Designing a minibinder against a Geothrix arabinanase domain protein

A loop threonine, able both to form hydrogen bonds and to lie against nonpolar side chains, stands beside a cluster of aromatic rings on our target. That target is the extracellular endo-alpha-(1->5)-L-arabinanase C-terminal domain-containing protein from Geothrix, or possibly one domain of it, and the binder has 64 residues. All structures and effects on binding here are computational judgments from a structure prediction, not measurements.

Target sequence: MLKTYRPFVMIACVLASAPCLLADDAATATGLVGTWEGKWEFADLSGKLVVKIASASGDTLKGESTWYGTAVGDFQDTFTKAKVKGREVKFPEPTMDFEVTLSEDGSTMVGTWTSPVATGKVTLARKK

Starting binder: SKEERRLRAEAIFAASTLIWQWKAAGFYSKKKIKKKAKEAYKKYPKAFEKNPELLKMIKEILNG

Modelled complex:
């Protein structure tokens, strides 16, 4: 059963390149573990943003974000279902969703955060 | 003016953040969010009063 299931899945995905993409997503997610620092932006406002990716499981990430200097002060959010697909990383959080694209050299992530009435920018760089 | 644009951007950010926190049941204290909404309204009263959509959002929290 286990051997038949594994060869079947691998064979089917190879023709569509899906297995390489799935393995790539998991490897990408593992490589994202660590601390990322940068900024959030909205209009002329900006502040520090720290994203600590604590763990990866497959293509899924867990961790926390800390948003500094906002109009409501500093706040921290938690993500448990952040997802990697290719070089895109999506962070669904209780306060804000943000999506970023990982650079080809893996050193930066740039994208946007969204809310019901606003959209701004997120820029992150790997710390350490 | 430059300061007026900054205050409007801050009010928009505050309303966006607080309304989502307000609706995220179980993640944030509604009492704390209402306190933050009162503080935001005090800081940016003209920005909220001049923007009906923002005023509606902040009032939903203040009156809820």
């Amino acid at each position: 059963m286990l051997k038949t299931y594994r060869p079947f899945v691998m064979i089917a995905c190879v023709l569509a390149s899906a297995p390489c993409l799935l393995a790539d997503d998991a490897a990408t997610a593992t490589g994202l573990v660590g601390t990322w620092e940068g900024k959030w932006e909205f209009a002329d406002l900006s502040g520090k943003l720290v994203v600590k990716i604590a763990s990866a499981s497959g293509d899924t990430l867990k961790g926390e974000s800390t948003w500094y200097g906002t109009a409501v002060g500093d706040f921290q959010d938690t993500f448990t279902k952040a997802k990697v697909k290719g070089r895109e990383v999506k962070f669904p959080e209780p306060t804000m969703d943000f999506e970023v694209t990982l650079s080809e050299d893996g050193s930066t992530m740039v994208g946007t955060w969204t809310s019901p009435v606003a959209t701004g920018k997120v820029t992150l760089a790997r710390k350490k | 003016s430059k300061e007026e644009r900054r205050l409007r951007a801050e009010a928009i950010f505050a309303a966006s953040t607080l309304i989502w926190q307000w609706k995220a049941a179980g993640f944030y204290s509604k009492k704390k969010i209402k306190k933050k909404a009162k503080e935001a309204y005090k800081k940016y009263p003209k920005a909220f009063e001049k923007n009906p959509e923002l005023l509606k959002m902040i009032k939903e929290i203040l009156n809820g």

The threonine is target Thr95, touched by Thr17, Trp20 and Gln21 of the binder's first helix and Tyr28 of the following loop. Earlier in that helix, Phe13 faces the target's aromatic cluster. Each step alters the best design so far, called the parent.

Step 1 puts tryptophan in place of binder Phe13, and the design ranks far higher. Phenylalanine touches target Trp40, Phe42, Thr70, Met96 and Trp113. The indole keeps these, reaches Trp67, Ala71 and Phe75, and hydrogen-bonds to Thr70. Fuller packing with an added polar anchor plausibly explains the gain, and this design becomes the parent.

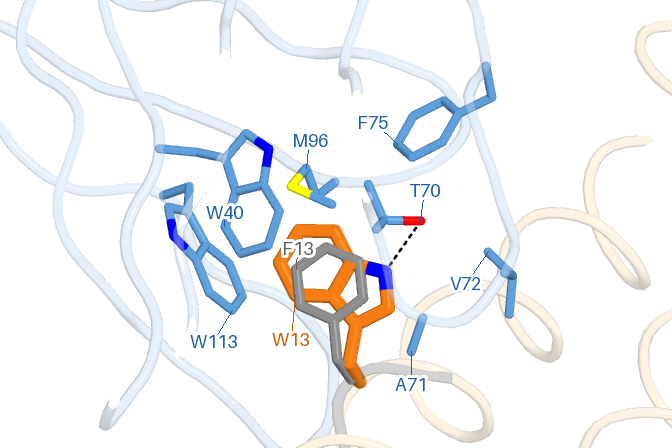
Tryptophan (new, orange) in place of binder Phe13 (old, gray), with target residues (blue) including Trp40, Thr70 and Trp113. In every panel, a dashed line is a polar contact in that particular model; the text follows the consensus of the predictions, so the two can differ.

Step 2, with lysine in place of binder Arg5 and tryptophan in place of Phe27, ranks far lower. Arg5 only grazes the target, whereas Phe27 in the loop rests on target Pro94. The larger ring finds no stable contact, and binder Tyr28 also leaves Pro94, suggesting a disturbed loop. Neither substitution is kept.

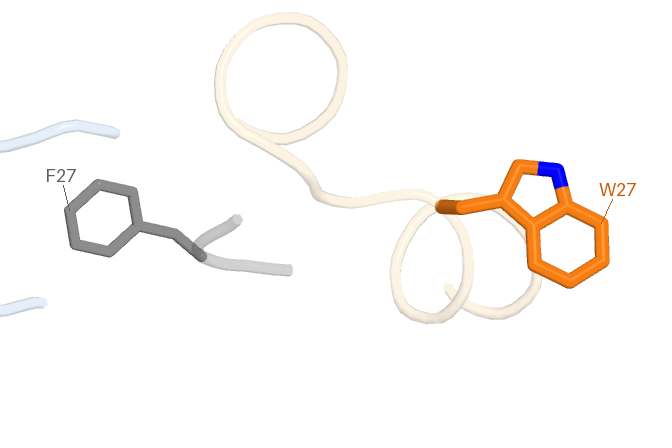
Tryptophan in place of binder Phe27, with the parent overlaid on the new pose and no target residue near enough to draw.

Step 3 combines phenylalanine in place of binder Trp13 with arginine in place of Trp20. It ranks about level with the parent, which stays. Position 13 gives up its added contacts, while arginine forms a salt bridge with target Asp97 and hydrogen-bonds to the backbone of Glu93, Pro94 and Thr95. Arg20 is the only difference from the starting binder, so its polar contacts appear to make up for the smaller ring at 13.

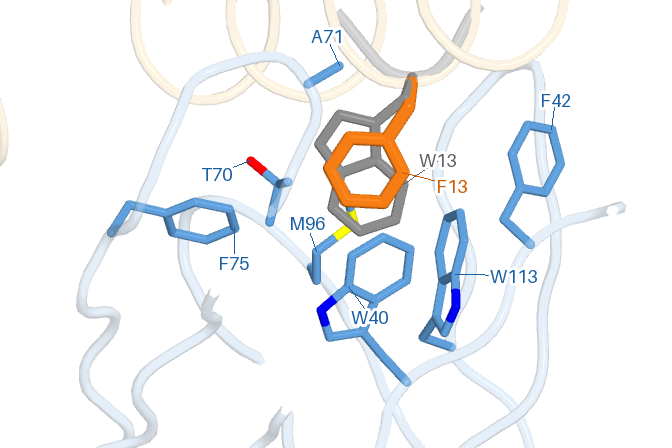
Phenylalanine in place of binder Trp13, near target Trp40, Phe42, Thr70 and Trp113.

In step 4, methionine in place of binder Glu10 and asparagine in place of Gln21 are predicted to weaken binding greatly. In the parent, Glu10 lies against target Leu45 and Ala71, and Gln21 hydrogen-bonds to Thr95. A shorter amide might not reach, but the variant cannot be placed reliably, and either substitution could be responsible.

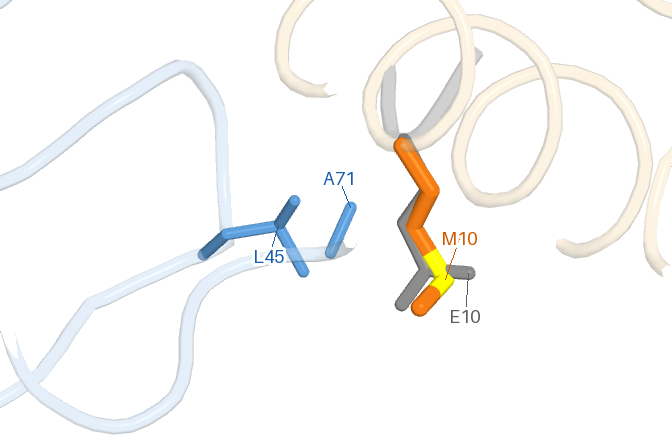
Methionine in place of binder Glu10, with target Leu45 and Ala71.

Step 5 tries alanine in place of binder Ile19 and leucine in place of Ala24, and ranks far lower. Ile19 in the first helix covers target Pro116, while Ala24 in the loop just brushes target Pro94. Lost packing or added crowding could each matter, though the variant's position is too uncertain to tell.

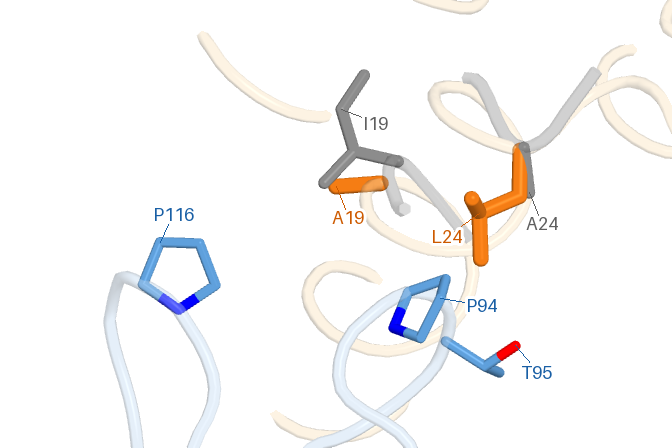
Leucine in place of binder Ala24 and alanine in place of Ile19, with target Pro94, Thr95 and Pro116.

Asparagine in place of binder Ser16, step 6, is predicted to weaken binding sharply. This helical serine hydrogen-bonds to target Ser115 and the backbone of Val117, and the variant has no dependable docking arrangement. A small hydroxyl probably fits close against the target backbone where a bulkier amide cannot.

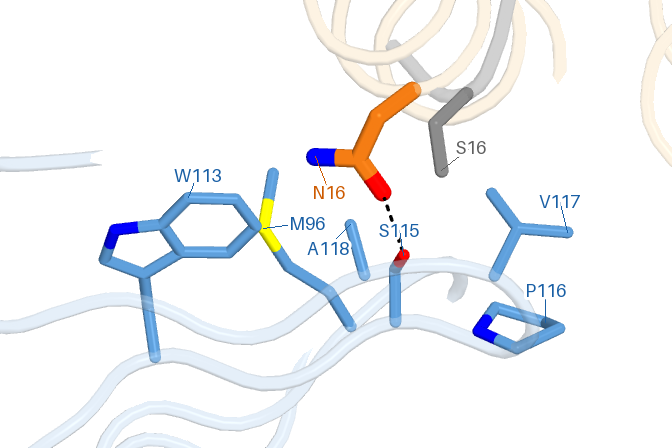
Asparagine in place of binder Ser16, near target Ser115, Pro116, Val117 and Ala118.

Step 7 puts isoleucine in place of binder Tyr28 and ranks far lower. Tyrosine lays its ring on target Pro94 and hydrogen-bonds to Asp77 and Thr95. Isoleucine has neither the reach nor the hydroxyl, which may be why the prediction no longer settles on a binding mode.

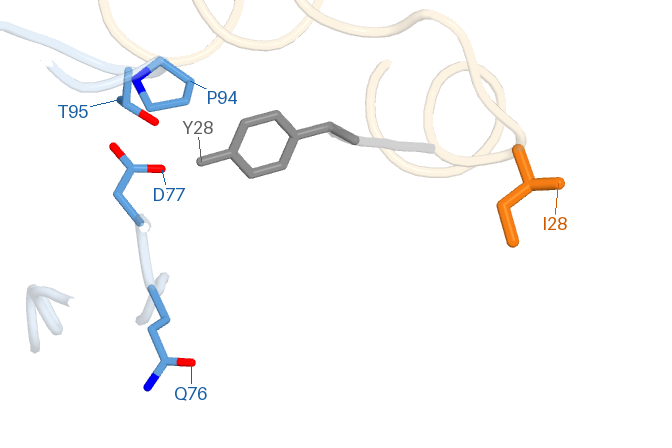
Isoleucine in place of binder Tyr28, overlaid on the parent's pose, with target Gln76, Asp77, Pro94 and Thr95.

With glutamate in place of binder Leu18 and glutamine in place of Lys36, step 8 ranks far lower. Leu18 sits against target Val72, while Lys36 in the second helix skims target Val72 and Asp74. A carboxylate is a poor partner for valine, but that remains a guess, since the substitutions come together and the new complex is uncertain.

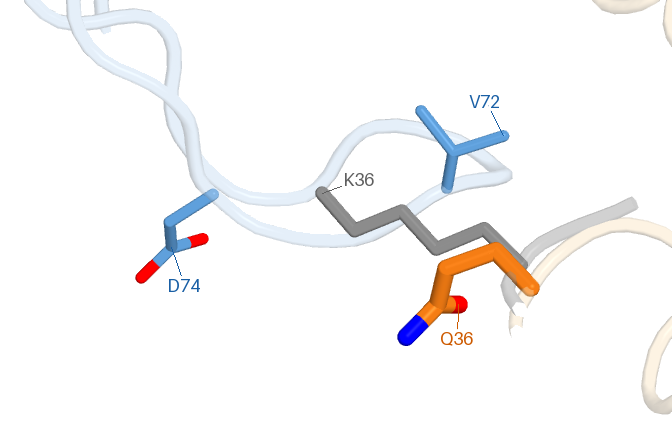
Glutamine in place of binder Lys36, overlaid on the parent's pose, with target Val72 and Asp74.

Step 9 brings asparagine in place of binder Ala9 and aspartate in place of Glu53, and predicted binding is much weaker. Asparagine keeps alanine's contacts with target Phe42 and Leu45 and adds a hydrogen bond to Asp44. In the binder's fourth helix, however, the shorter aspartate loses target Val117, and binder Ser16 loses its bond to that valine's backbone. A new hydrogen bond does not guarantee a better interface.

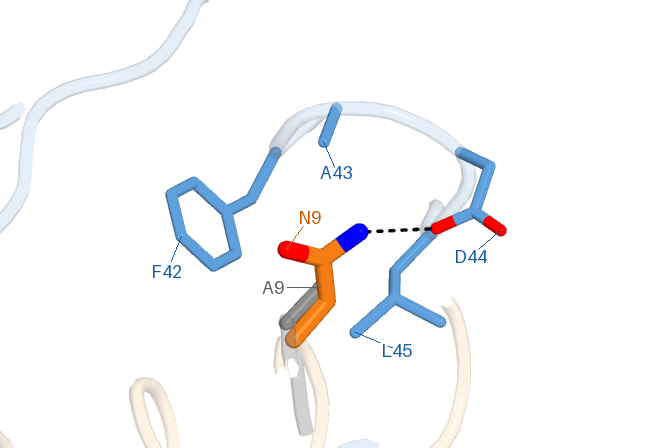
Asparagine in place of binder Ala9, with target Phe42, Ala43, Asp44 and Leu45.

Step 10 has phenylalanine in place of binder Trp13 and valine in place of Ile33. It ranks higher, and both substitutions pass into the new parent. The smaller ring loses target Trp67, Phe75, Met96 and the bond to Thr70. Elsewhere, binder Ile12 gains target Val117, and binder Tyr28 bonds to the backbone of target Gln76. Since Val33 is now the only difference from the starting binder, it accounts for the gain over that design. Neither residue at this second-helix position holds a target contact, so the effect is presumably indirect, perhaps through how the binder's helices settle together.

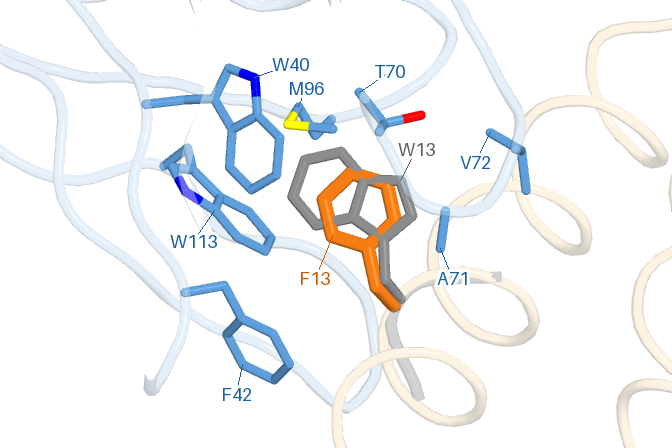
Phenylalanine in place of binder Trp13, near target Trp40, Phe42, Thr70, Ala71 and Trp113.

In step 11, phenylalanine in place of binder Tyr28 ranks far lower. Only a hydroxyl is removed, yet the hydrogen bonds to target Gln76, Asp77 and Thr95 disappear and the ring leaves Pro94. Taken with the isoleucine result, this suggests that the hydroxyl fastens the loop to the target and that nonpolar bulk is not enough.

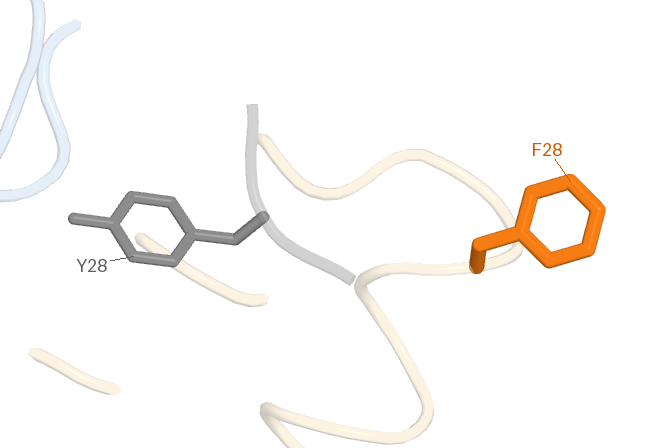
Phenylalanine in place of binder Tyr28, with the parent overlaid on the new pose and no target residue near enough to draw.

Step 12, aspartate in place of binder Gln21, is predicted to weaken binding greatly. Glutamine both touches and hydrogen-bonds to target Thr95, while the variant has no trustworthy placement. Aspartate is charged and, like the asparagine of step 4, shorter, so insufficient reach would fit both results.

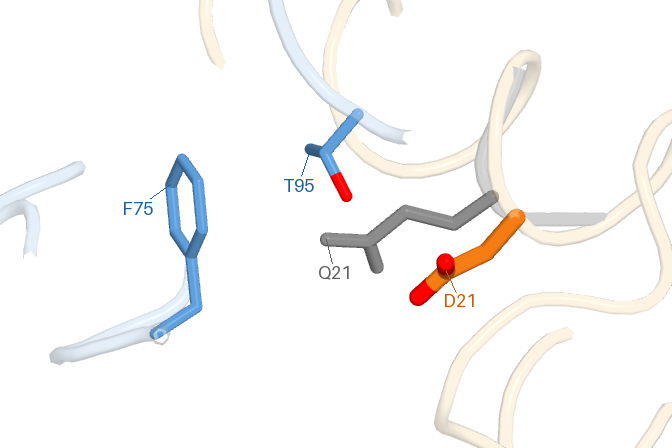
Aspartate in place of binder Gln21, with target Phe75 and Thr95.

Step 13 puts leucine in place of binder Tyr41 and ranks lower. Neither side chain at this second-helix position makes lasting contact with the target, although binder Tyr28 slips off target Pro94. The contacts do not explain how the effect travels that far.

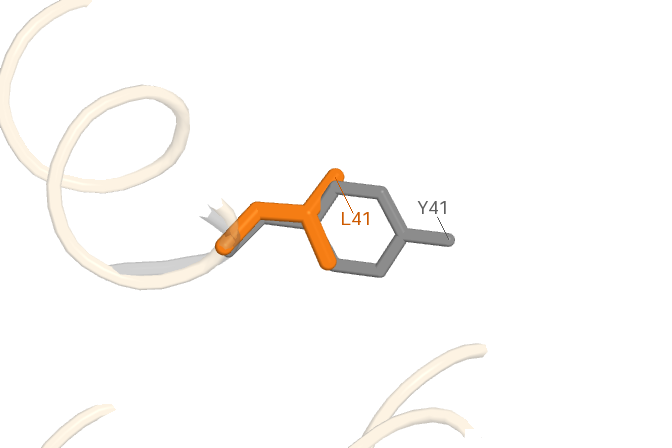
Leucine in place of binder Tyr41, with no target residue near enough to draw.

Lysine in place of binder Arg5, step 14, leaves predicted binding about unchanged, and the parent stays. Both residues offer a positive charge early in the first helix without engaging the target. This points to Trp27 as the likelier cause of the drop in step 2, although the parent there is different.

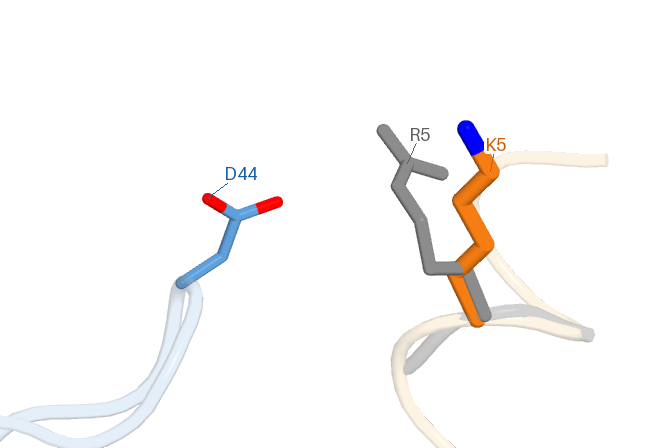
Lysine in place of binder Arg5, with target Asp44.

Step 15 pairs glutamate in place of binder Arg8 with phenylalanine in place of Tyr28, and ranks far lower. Position 8 in the first helix has no stable target contact before or after. The contact changes repeat those of step 11, so the missing hydroxyl is enough to explain the result, and we learn little about the charge reversal.

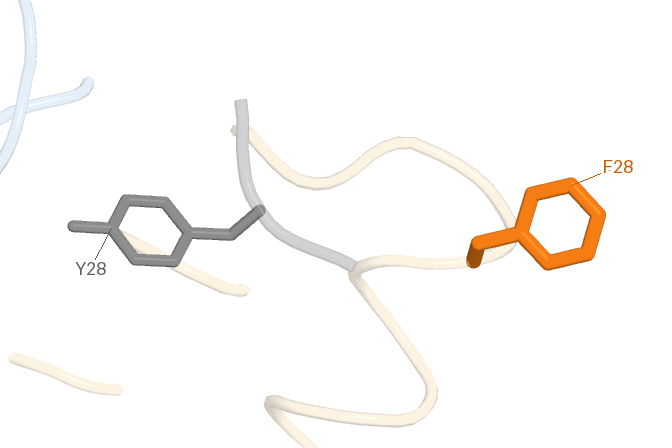
Phenylalanine in place of binder Tyr28, with the parent superimposed on the new pose and no target residue within drawing range.

In step 16, tyrosines in place of binder Phe27 and Lys36 are predicted to weaken binding sharply. Phe27 touches target Asp77, Thr78 and Pro94, but tyrosine retains only Pro94. Position 36 loses lysine's hydrogen bond to the backbone of target Val72 and gains nothing. Either loss could account for the drop.

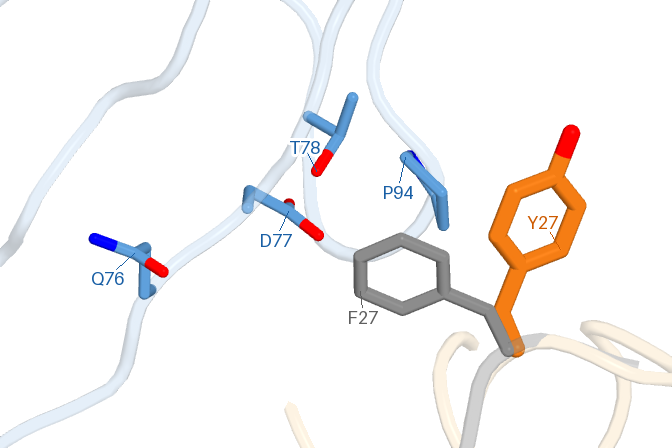
Tyrosine in place of binder Phe27, with target Gln76, Asp77, Thr78 and Pro94.

Step 17, with aspartate in place of binder Gln21 and phenylalanine in place of Tyr28, ranks far lower. Each substitution is already unfavorable alone, and each removes a group that hydrogen-bonds to target Thr95. Together they yield no convincing complex, with no sign that one rescues the other.

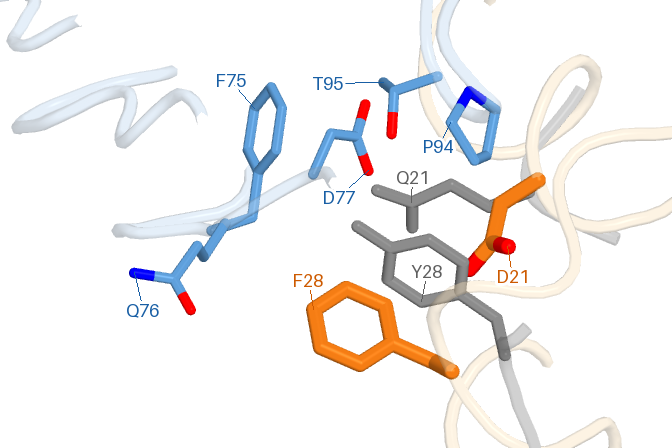
Phenylalanine in place of binder Tyr28 and aspartate in place of Gln21, overlaid on the parent's pose, near target Gln76, Asp77 and Thr95.

Step 18 puts glycine in place of binder Ser16 and glutamine in place of Trp20. It ranks about the same and is not carried forward. Glycine gives up serine's bonds to target Ser115, Val117 and Ala118. Glutamine loses tryptophan's contacts with target Met96 and Asp97, but keeps Thr95 and Pro116 and bonds to the Thr95 backbone. Binder Gln21 loses its own bond to that threonine, while binder Thr17 and Leu54 gain target Phe75 and Val117, respectively. Gains and losses may simply cancel.

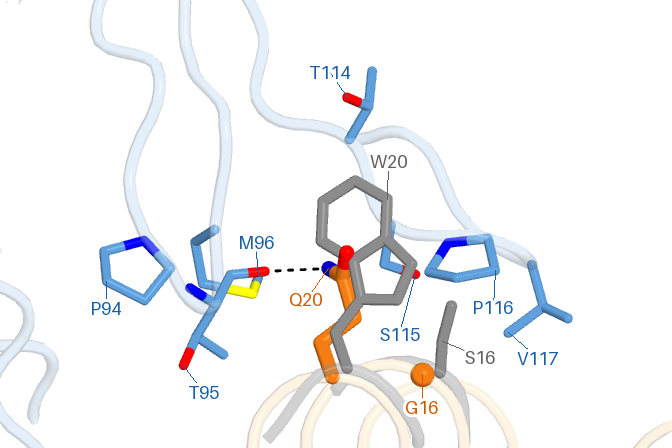
Glutamine in place of binder Trp20 and glycine in place of Ser16, near target Thr95, Ser115, Pro116 and Val117.

With isoleucine in place of binder Trp20 and tyrosine in place of Ala24, step 19 ranks far lower. Isoleucine touches target Thr95, Ser115 and Pro116 but loses Met96 and Asp97, and it cannot supply the hydrogen bonds that arginine and glutamine make. Tyr24 finds no lasting target partner. Both designs that enlarge Ala24 fare badly, though neither isolates that change.

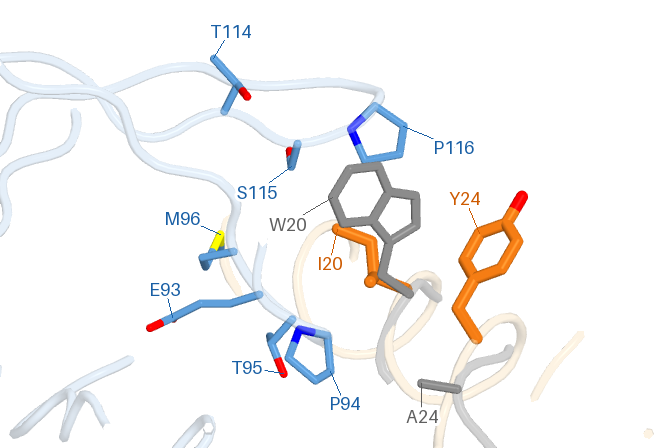
Isoleucine in place of binder Trp20 and tyrosine in place of Ala24, near target Pro94, Thr95, Ser115 and Pro116.

The best design overall comes from step 10. It ranks far higher than the start and has a confidently predicted interface, yet differs only by valine in place of Ile33.

Final binder: SKEERRLRAEAIFAASTLIWQWKAAGFYSKKKVKKKAKEAYKKYPKAFEKNPELLKMIKEILNG

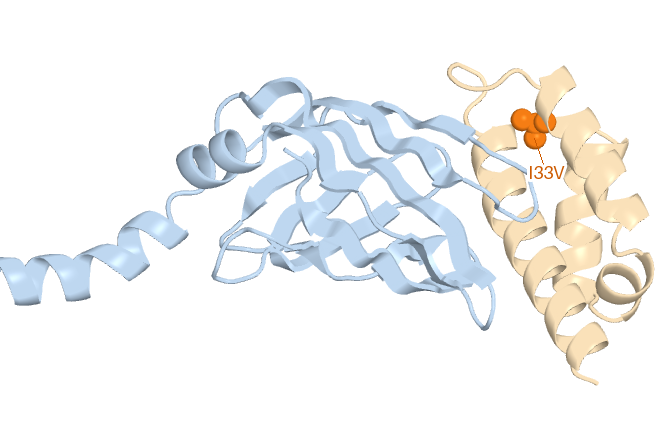
The final complex, with the target pale blue, the binder pale orange and the changed side chain, Val33, as orange spheres.

The predictions favor a binder that covers the target's nonpolar surface with one helix and anchors the following loop with hydrogen bonds. Binder position 13 suits an aromatic ring against target Trp40, Phe42 and Trp113. Tryptophan does better alongside Ile33, but the best design pairs phenylalanine with Val33, and tryptophan with Val33 is untested. The clearest preferences are tyrosine at binder position 28, bonding to target Gln76, Asp77 and Thr95, and glutamine at 21, beside Thr95. Binder position 16 favors a small residue next to target Ser115 and Val117. Position 20 accepts tryptophan or, in the combinations tried, arginine or glutamine, whose long polar side chains reach the target backbone.

The same predictions argue against removing the binder's Tyr28 hydroxyl, shortening Gln21, enlarging Ser16 or exchanging Tyr41 for leucine. On the weaker evidence of paired substitutions, they also favor keeping Ala24 small and retaining the nonpolar Leu18, Ile19 and Phe27 against target Val72, Pro116 and Pro94, respectively. Binder positions away from the interface deserve attention too, since changes there can move predicted binding in either direction.